Engineer: A methionine on a strand stands out at this site on the hypervirulence associated protein TUDOR domain-containing protein from Streptomyces.

The target is: MPDYKVGDQIMFHDAERSELLNLTAPVTPAVGTITKVDADDHPPKYTVQREDGSTTTLGRSDFLTQE

The starting nanobody is: EVQLVESGGGLVQPGGSLRLSCTTSTSTSNILGSGWYRQAPGKQRELVASIIGRDLIIYADSMKGRFTISRDNARNTVFLEMNNLTTEDTAVYYCNAFIRLAPRRIREYWGQGTQVTVSS

Predicted starting complex, target first:
């Protein structure tokens, strides 16, 4: 299982942006930078900053770049 | 100096079909995913379809069954096949790509768009 760390850029399912844009697609792919890792959470949580500076909190199930 | 070039747009009658192409020009890259979006006049840009990694394909619900995304990895080209077009499909269609530039750096790139006009 790869360890993600602060500074890593990842692709992810951006469910918050899909909802805000009223899209009919289930998920919009996006890229962001990990700015915080809450490894003590179960499961671990990641704060990810989008290109526009906004942030979202993700779990590993939201990441798209595992493959 | 990554560039994405869309082609295949044009004027088509209702009920017709078009195939859009998007070729990614890059000297060194690992393309992690690509997608098609569209923007109709007076509307926000919306997802049409994405293809991510080996086999993850996403369609907007309203496009499912009429539009097909596919990819030719040898040519760094992604396609959108559009069938049963209606006037409501009239829009500028944009492709994007997610490209790994370094082990921990990924960047999103956009094409300039290709116009699709569905009119009798």
């Amino acid at each position: 299982m790869p360890d993600y760390k602060v500074g890593d850029q990842i692709m992810f399912h951006d469910a918050e942006r899909s909802e805000l844009l009223n899209l009919t697609a289930p998920v919009t792919p996006a890229v962001g930078t990990i700015t915080k890792v809450d490894a003590d959470d179960h499961p671990p949580k990641y704060t990810v900053q989008r290109e526009d500076g906004s942030t979202t909190t993700l779990g590993r199930s939201d990441f798209l770049t595992q493959e | 100096e990554v560039q994405l070039v869309e082609s295949g747009g044009g004027l088509v009658q209702p009920g017709g079909s078009l195939r859009l192409s998007c070729t990614t020009s890059t000297s060194t890259s690992n393309i992690l995913g690509s997608g098609w979006y569209r923007q109709a006049p007076g509307k926000q840009r919306e997802l049409v379809a994405s293809i991510i990694g080996r086999d993850l394909i996403i369609y907007a619900d309203s496009m499912k069954g009429r539009f097909t995304i596919s990819r030719d990895n040898a040519r760094n080209t992604v396609f959108l096949e559009m069938n049963n077009l209606t006037t409501e499909d009239t829009a500028v269609y944009y492709c994007n790509a997610f490209i790994r530039l370094a082990p921990r750096r990924i960047r999103e790139y956009w094409g300039q768009g290709t116009q699709v006009t569905v009119s009798s």

Analyst: All structures and binding effects here are computed, not measured. Numbering is sequential along each chain. Every mutation is in the binder and is judged against the template, the best design so far.

Engineer: What would you anticipate from I58N in CDR2 with I106V in CDR3?

Analyst: A predicted improvement. I58 rests against target P26 and P29; N58 touches P26 and V27, and its amide hydrogen-bonds to the V27 backbone. The smaller V106 keeps a backbone hydrogen bond to target Q9 but loses I10, M11 and V31. The new bond may outweigh the lost packing, though neither mutation is isolated. Both enter the template.

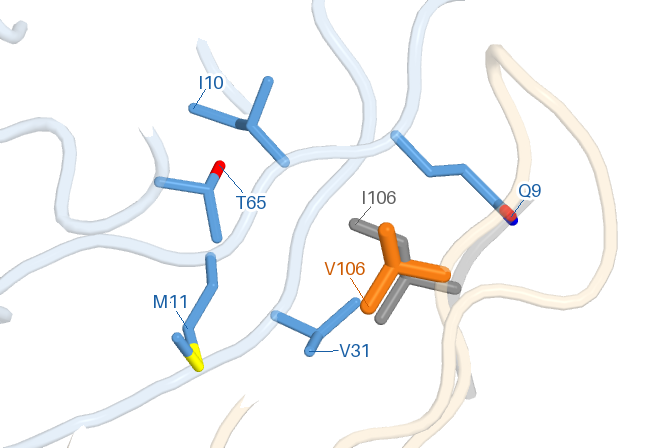
I106V near target Q9, I10, M11 and V31, with the old side chain gray, the new one orange and target residues blue. The close-ups each come from a single predicted structure, whose polar contacts are dashed; the text counts only contacts that most of the models share.

Engineer: Does a mutant with I52L in CDR2 and F98L in CDR3 bind more or less avidly?

Analyst: Far less avidly, by prediction. I52 contacts target M11, P29 and L64, while F98 covers M11, P29, A30 and V31. Leucines may fit this hydrophobic patch poorly, but the mutant cannot be placed reliably. The template stands.

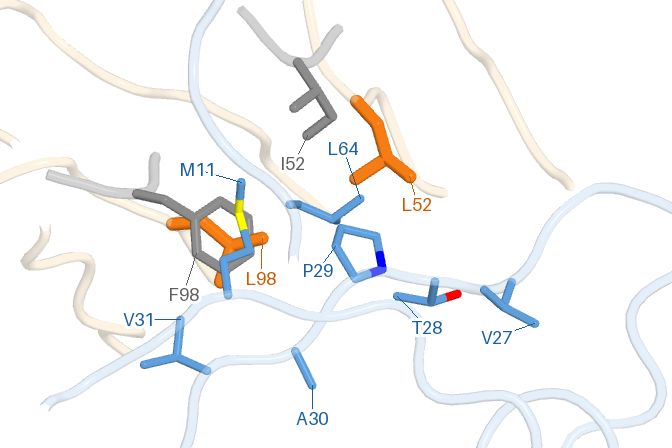
I52L and F98L near target M11, P29, A30, V31 and L64.

Engineer: Would G53P in CDR2 help or hurt?

Analyst: It is predicted to help. Glycine makes no steady contact, whereas proline's ring meets target M11 and L64 and may also stiffen the loop. Among other shifts, binder I52 gains target V27, and binder R104 trades target K5 for Y4. P53 joins the template.

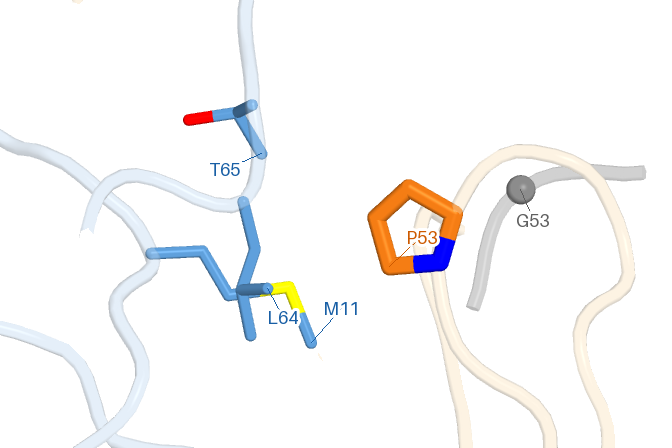
G53P near target M11, L64 and T65.

Engineer: What do you expect from R104S in CDR3?

Analyst: A large predicted decline. R104 forms a salt bridge with target D8, lies against Y4 and hydrogen-bonds to the D3 backbone. Serine still touches D8 and keeps a backbone-to-backbone bond with target Q9, but apparently lacks the reach and charge for the rest.

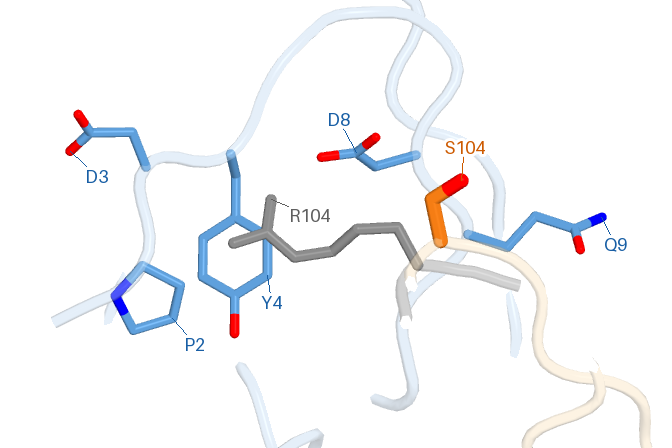
R104S near target D3, Y4, D8 and Q9.

Engineer: Is binding tighter or weaker with N58I and R104G?

Analyst: Much weaker, as modelled. The pair removes the amide that bonds to target V27 and the charge that pairs with target D8. No trustworthy pose emerges, and the blame cannot be divided.

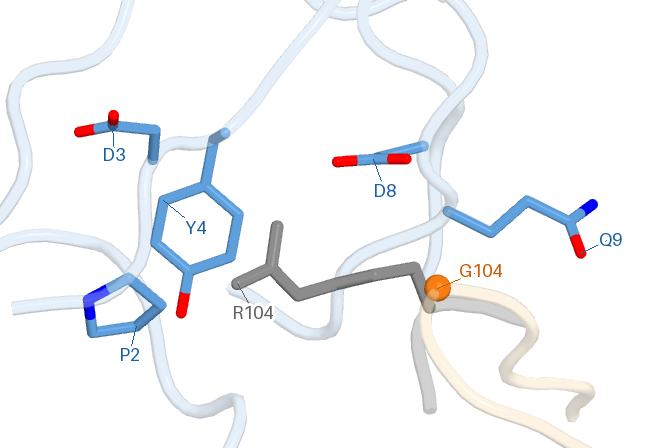
R104G near target D3, Y4, D8 and Q9.

Engineer: Does I52W help or hurt?

Analyst: It hurts badly in the prediction. I52 now sits against target V27 and P29. Tryptophan may be too bulky there, although its placement is uncertain.

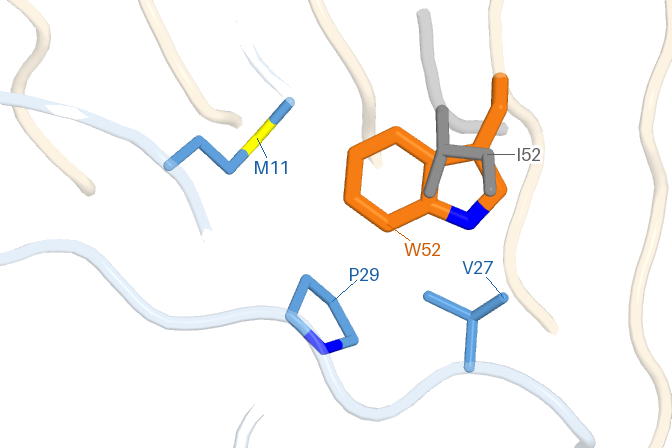
I52W near target M11, V27 and P29.

Engineer: What would F98L do alone?

Analyst: Predicted binding falls sharply, with no dependable pose, so this mutation is damaging even without I52L. Leucine probably cannot replace the broad ring spanning target M11, P29, A30 and V31.

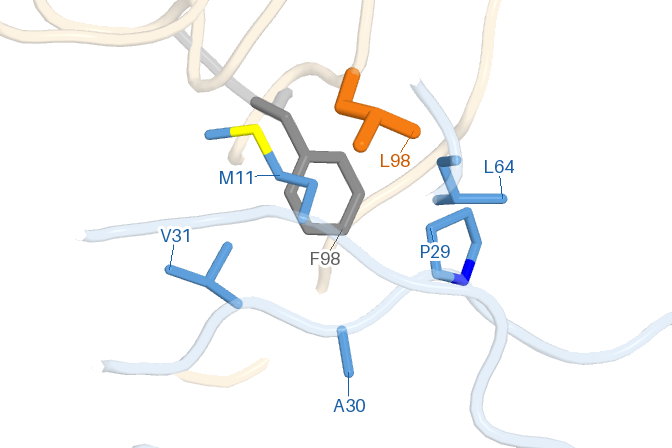
F98L near target M11, P29, A30 and V31.

Engineer: Does the CDR3 mutant R100Y bind more or less avidly?

Analyst: Far less avidly, as computed. R100 only grazes target T65 and E67, and the mutant's position is unresolved. Losing a positive charge near E67 might matter, but such light contact hardly explains the drop.

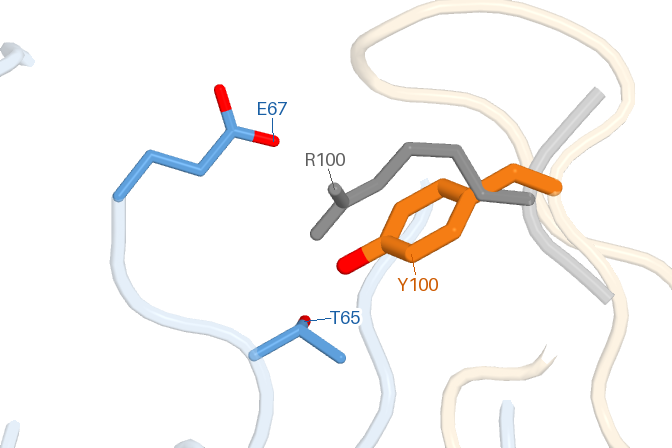
R100Y, laid onto the template's pose, near target T65 and E67.

Engineer: Would E108F in CDR3 aid or hinder the interaction?

Analyst: It is expected to hinder it greatly. E108 just brushes target V31, and the phenylalanine mutant finds no convincing arrangement despite that hydrophobic neighbour. The contacts leave the cause open.

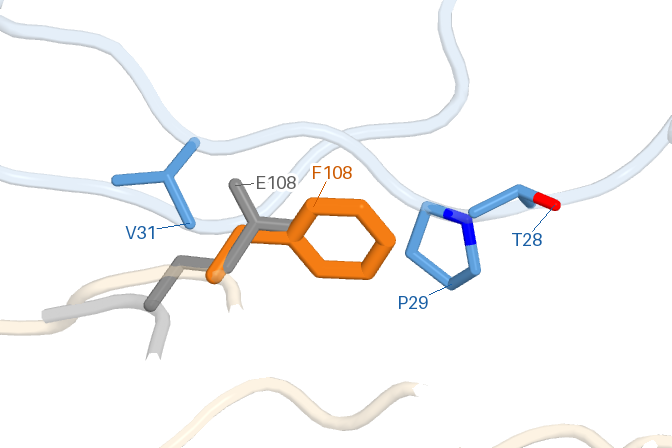
E108F near target T28, P29 and V31.

Engineer: What outcome do you anticipate for P103G in CDR3?

Analyst: A steep predicted decline. Neither residue steadily touches the target, but neighbouring R104 loses target Y4, while binder V106 regains packing against target Q9. Proline may hold the loop in a useful shape that flexible glycine relaxes.

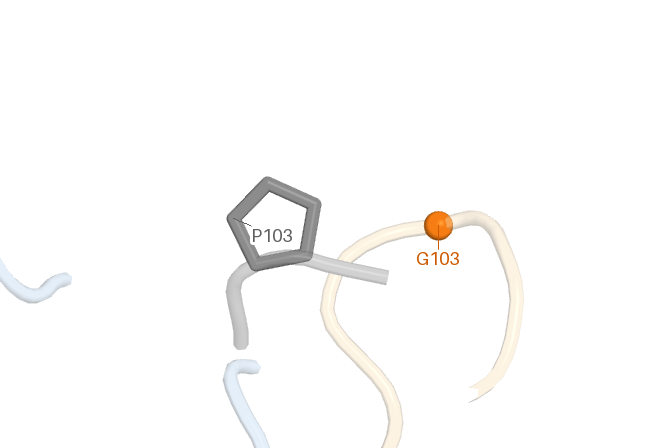
P103G, with the template laid onto the mutant's pose and no target residue close enough to draw.

Engineer: Do F98Y and R104I together strengthen or weaken binding?

Analyst: They greatly weaken predicted binding. Tyrosine adds a hydroxyl to the ring facing target M11 and V31, and isoleucine cannot form a salt bridge with target D8. Either could be responsible, and the geometry is uncertain.

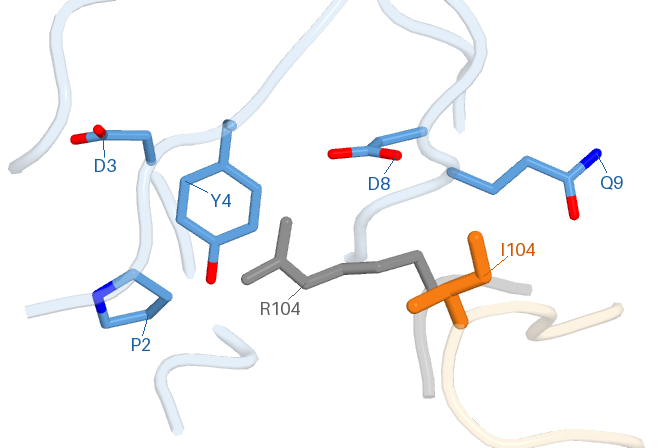
R104I, laid onto the template's pose, near target D3, Y4, D8 and Q9.

Engineer: Would N58I with F98I help or hurt?

Analyst: Hurt, severely, by prediction. The amide serving target V27 and the ring over target M11 both go, and no credible pose remains. This echoes F98L, though N58I may contribute.

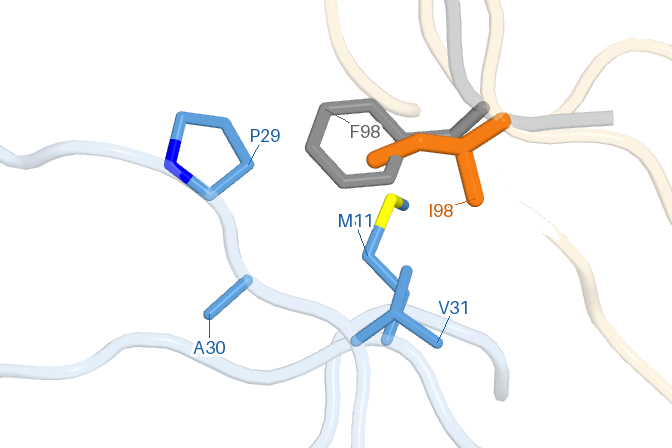
F98I near target M11, P29, A30 and V31.

Engineer: What should I expect from R104E?

Analyst: A large computed decline. Glutamate keeps the backbone bond to target Q9 but loses the D3 bond, the Y4 contact and the salt bridge. Its negative charge beside target D8 is probably unfavorable too.

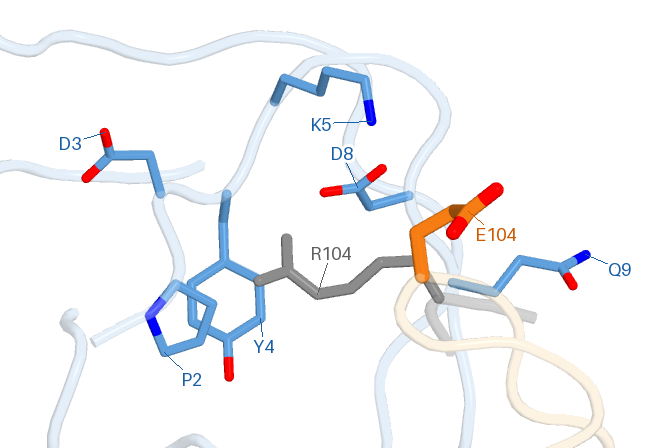
R104E near target D3, Y4, K5, D8 and Q9.

Engineer: Does I52Y bind more or less avidly than the template?

Analyst: Far less avidly in the prediction, and it cannot be positioned with confidence. Together with I52W, this suggests little room for an aromatic ring beside target V27 and P29.

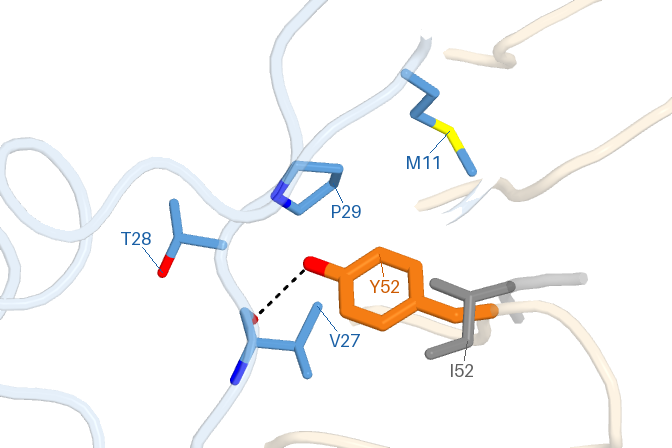
I52Y near target M11, V27 and P29.

Engineer: Is R104K helpful or harmful?

Analyst: Harmful, as modelled, though less so than serine or glutamate. Lysine keeps the bonds to target D3 and Q9 but loses the Y4 contact and the D8 salt bridge. Arginine's flat, forked tip seems to offer more than charge.

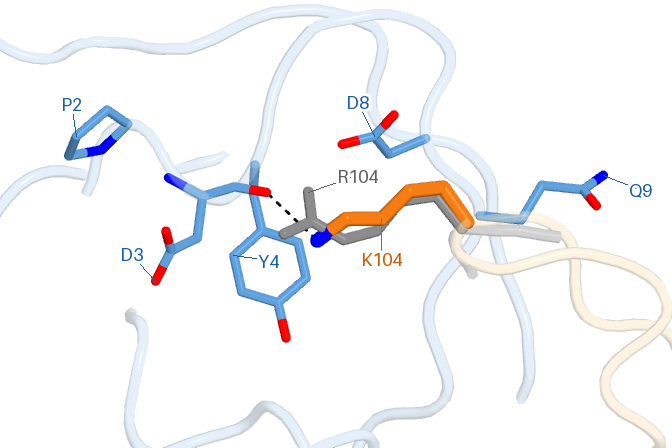
R104K near target D3, Y4, D8 and Q9.

Engineer: What would you anticipate from P53G with R104G?

Analyst: A predicted decline. G53 gives up target M11 and L64, and G104 retains only the backbone bond to target Q9. The contacts do not explain why this costs less than R104S. The template still carries just I58N, I106V and G53P.

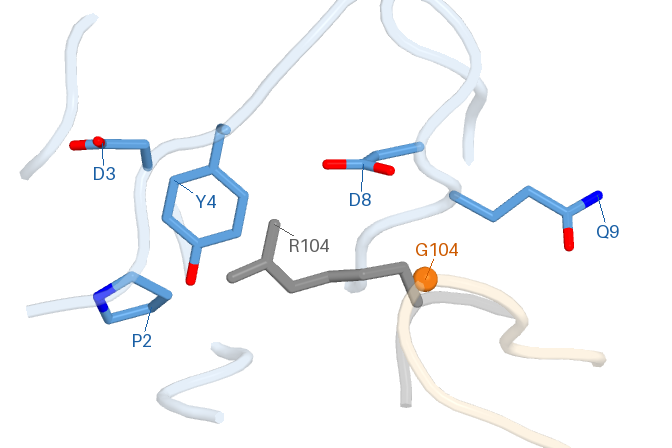
R104G near target D3, Y4, D8 and Q9.

Engineer: Does Y59M in CDR2 bind more or less avidly?

Analyst: More avidly, by prediction, so it is kept. Both residues only skim target A25 and P26, but binder L32 in CDR1 regains a contact with target M11 that the first mutant loses. The flexible methionine may allow a small repositioning; its own contacts do not explain the gain.

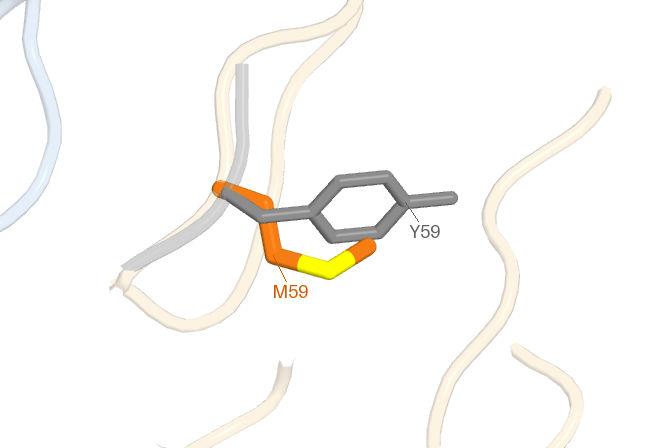
Y59M, with no target residue close enough to draw.

Engineer: Which design is best overall?

Analyst: The one carrying G53P, I58N, Y59M and I106V. It is predicted to bind far better than the start, with moderate confidence in the interface.

Its sequence is: EVQLVESGGGLVQPGGSLRLSCTTSTSTSNILGSGWYRQAPGKQRELVASIIPRDLINMADSMKGRFTISRDNARNTVFLEMNNLTTEDTAVYYCNAFIRLAPRRVREYWGQGTQVTVSS

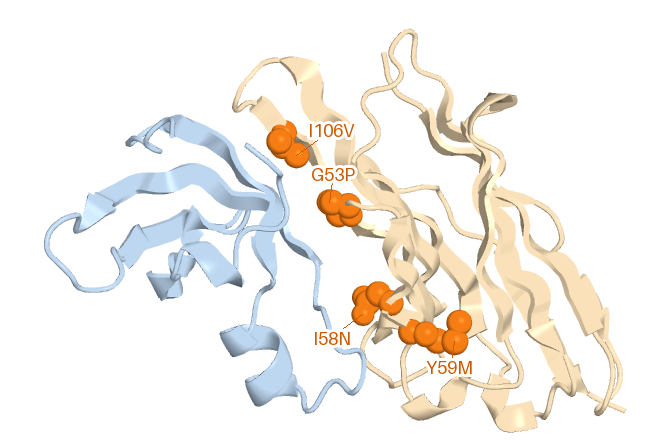
The final complex, with the target pale blue, the binder pale orange and mutated side chains as orange spheres.

Engineer: What does this target want from a binder?

Analyst: The predictions favor closely fitted hydrophobic cover: binder F98 across target M11, P29, A30 and V31, binder P53 against target M11 and L64, and binder I52 against target V27. They favor arginine at binder position 104, pairing with target D8 and leaning on Y4, while the backbones of binder R104 and V106 bond to target Q9. Binder N58 adds a bond to target V27, though its benefit appears only alongside V106. Binder M59 and P103 seem to contribute indirectly.

The predictions disfavor bulky aromatics at binder position 52, leucine at 98, glycine at 103 and even lysine at 104. They also disfavor tyrosine at 100 and phenylalanine at 108, so light contact does not make a position free to change.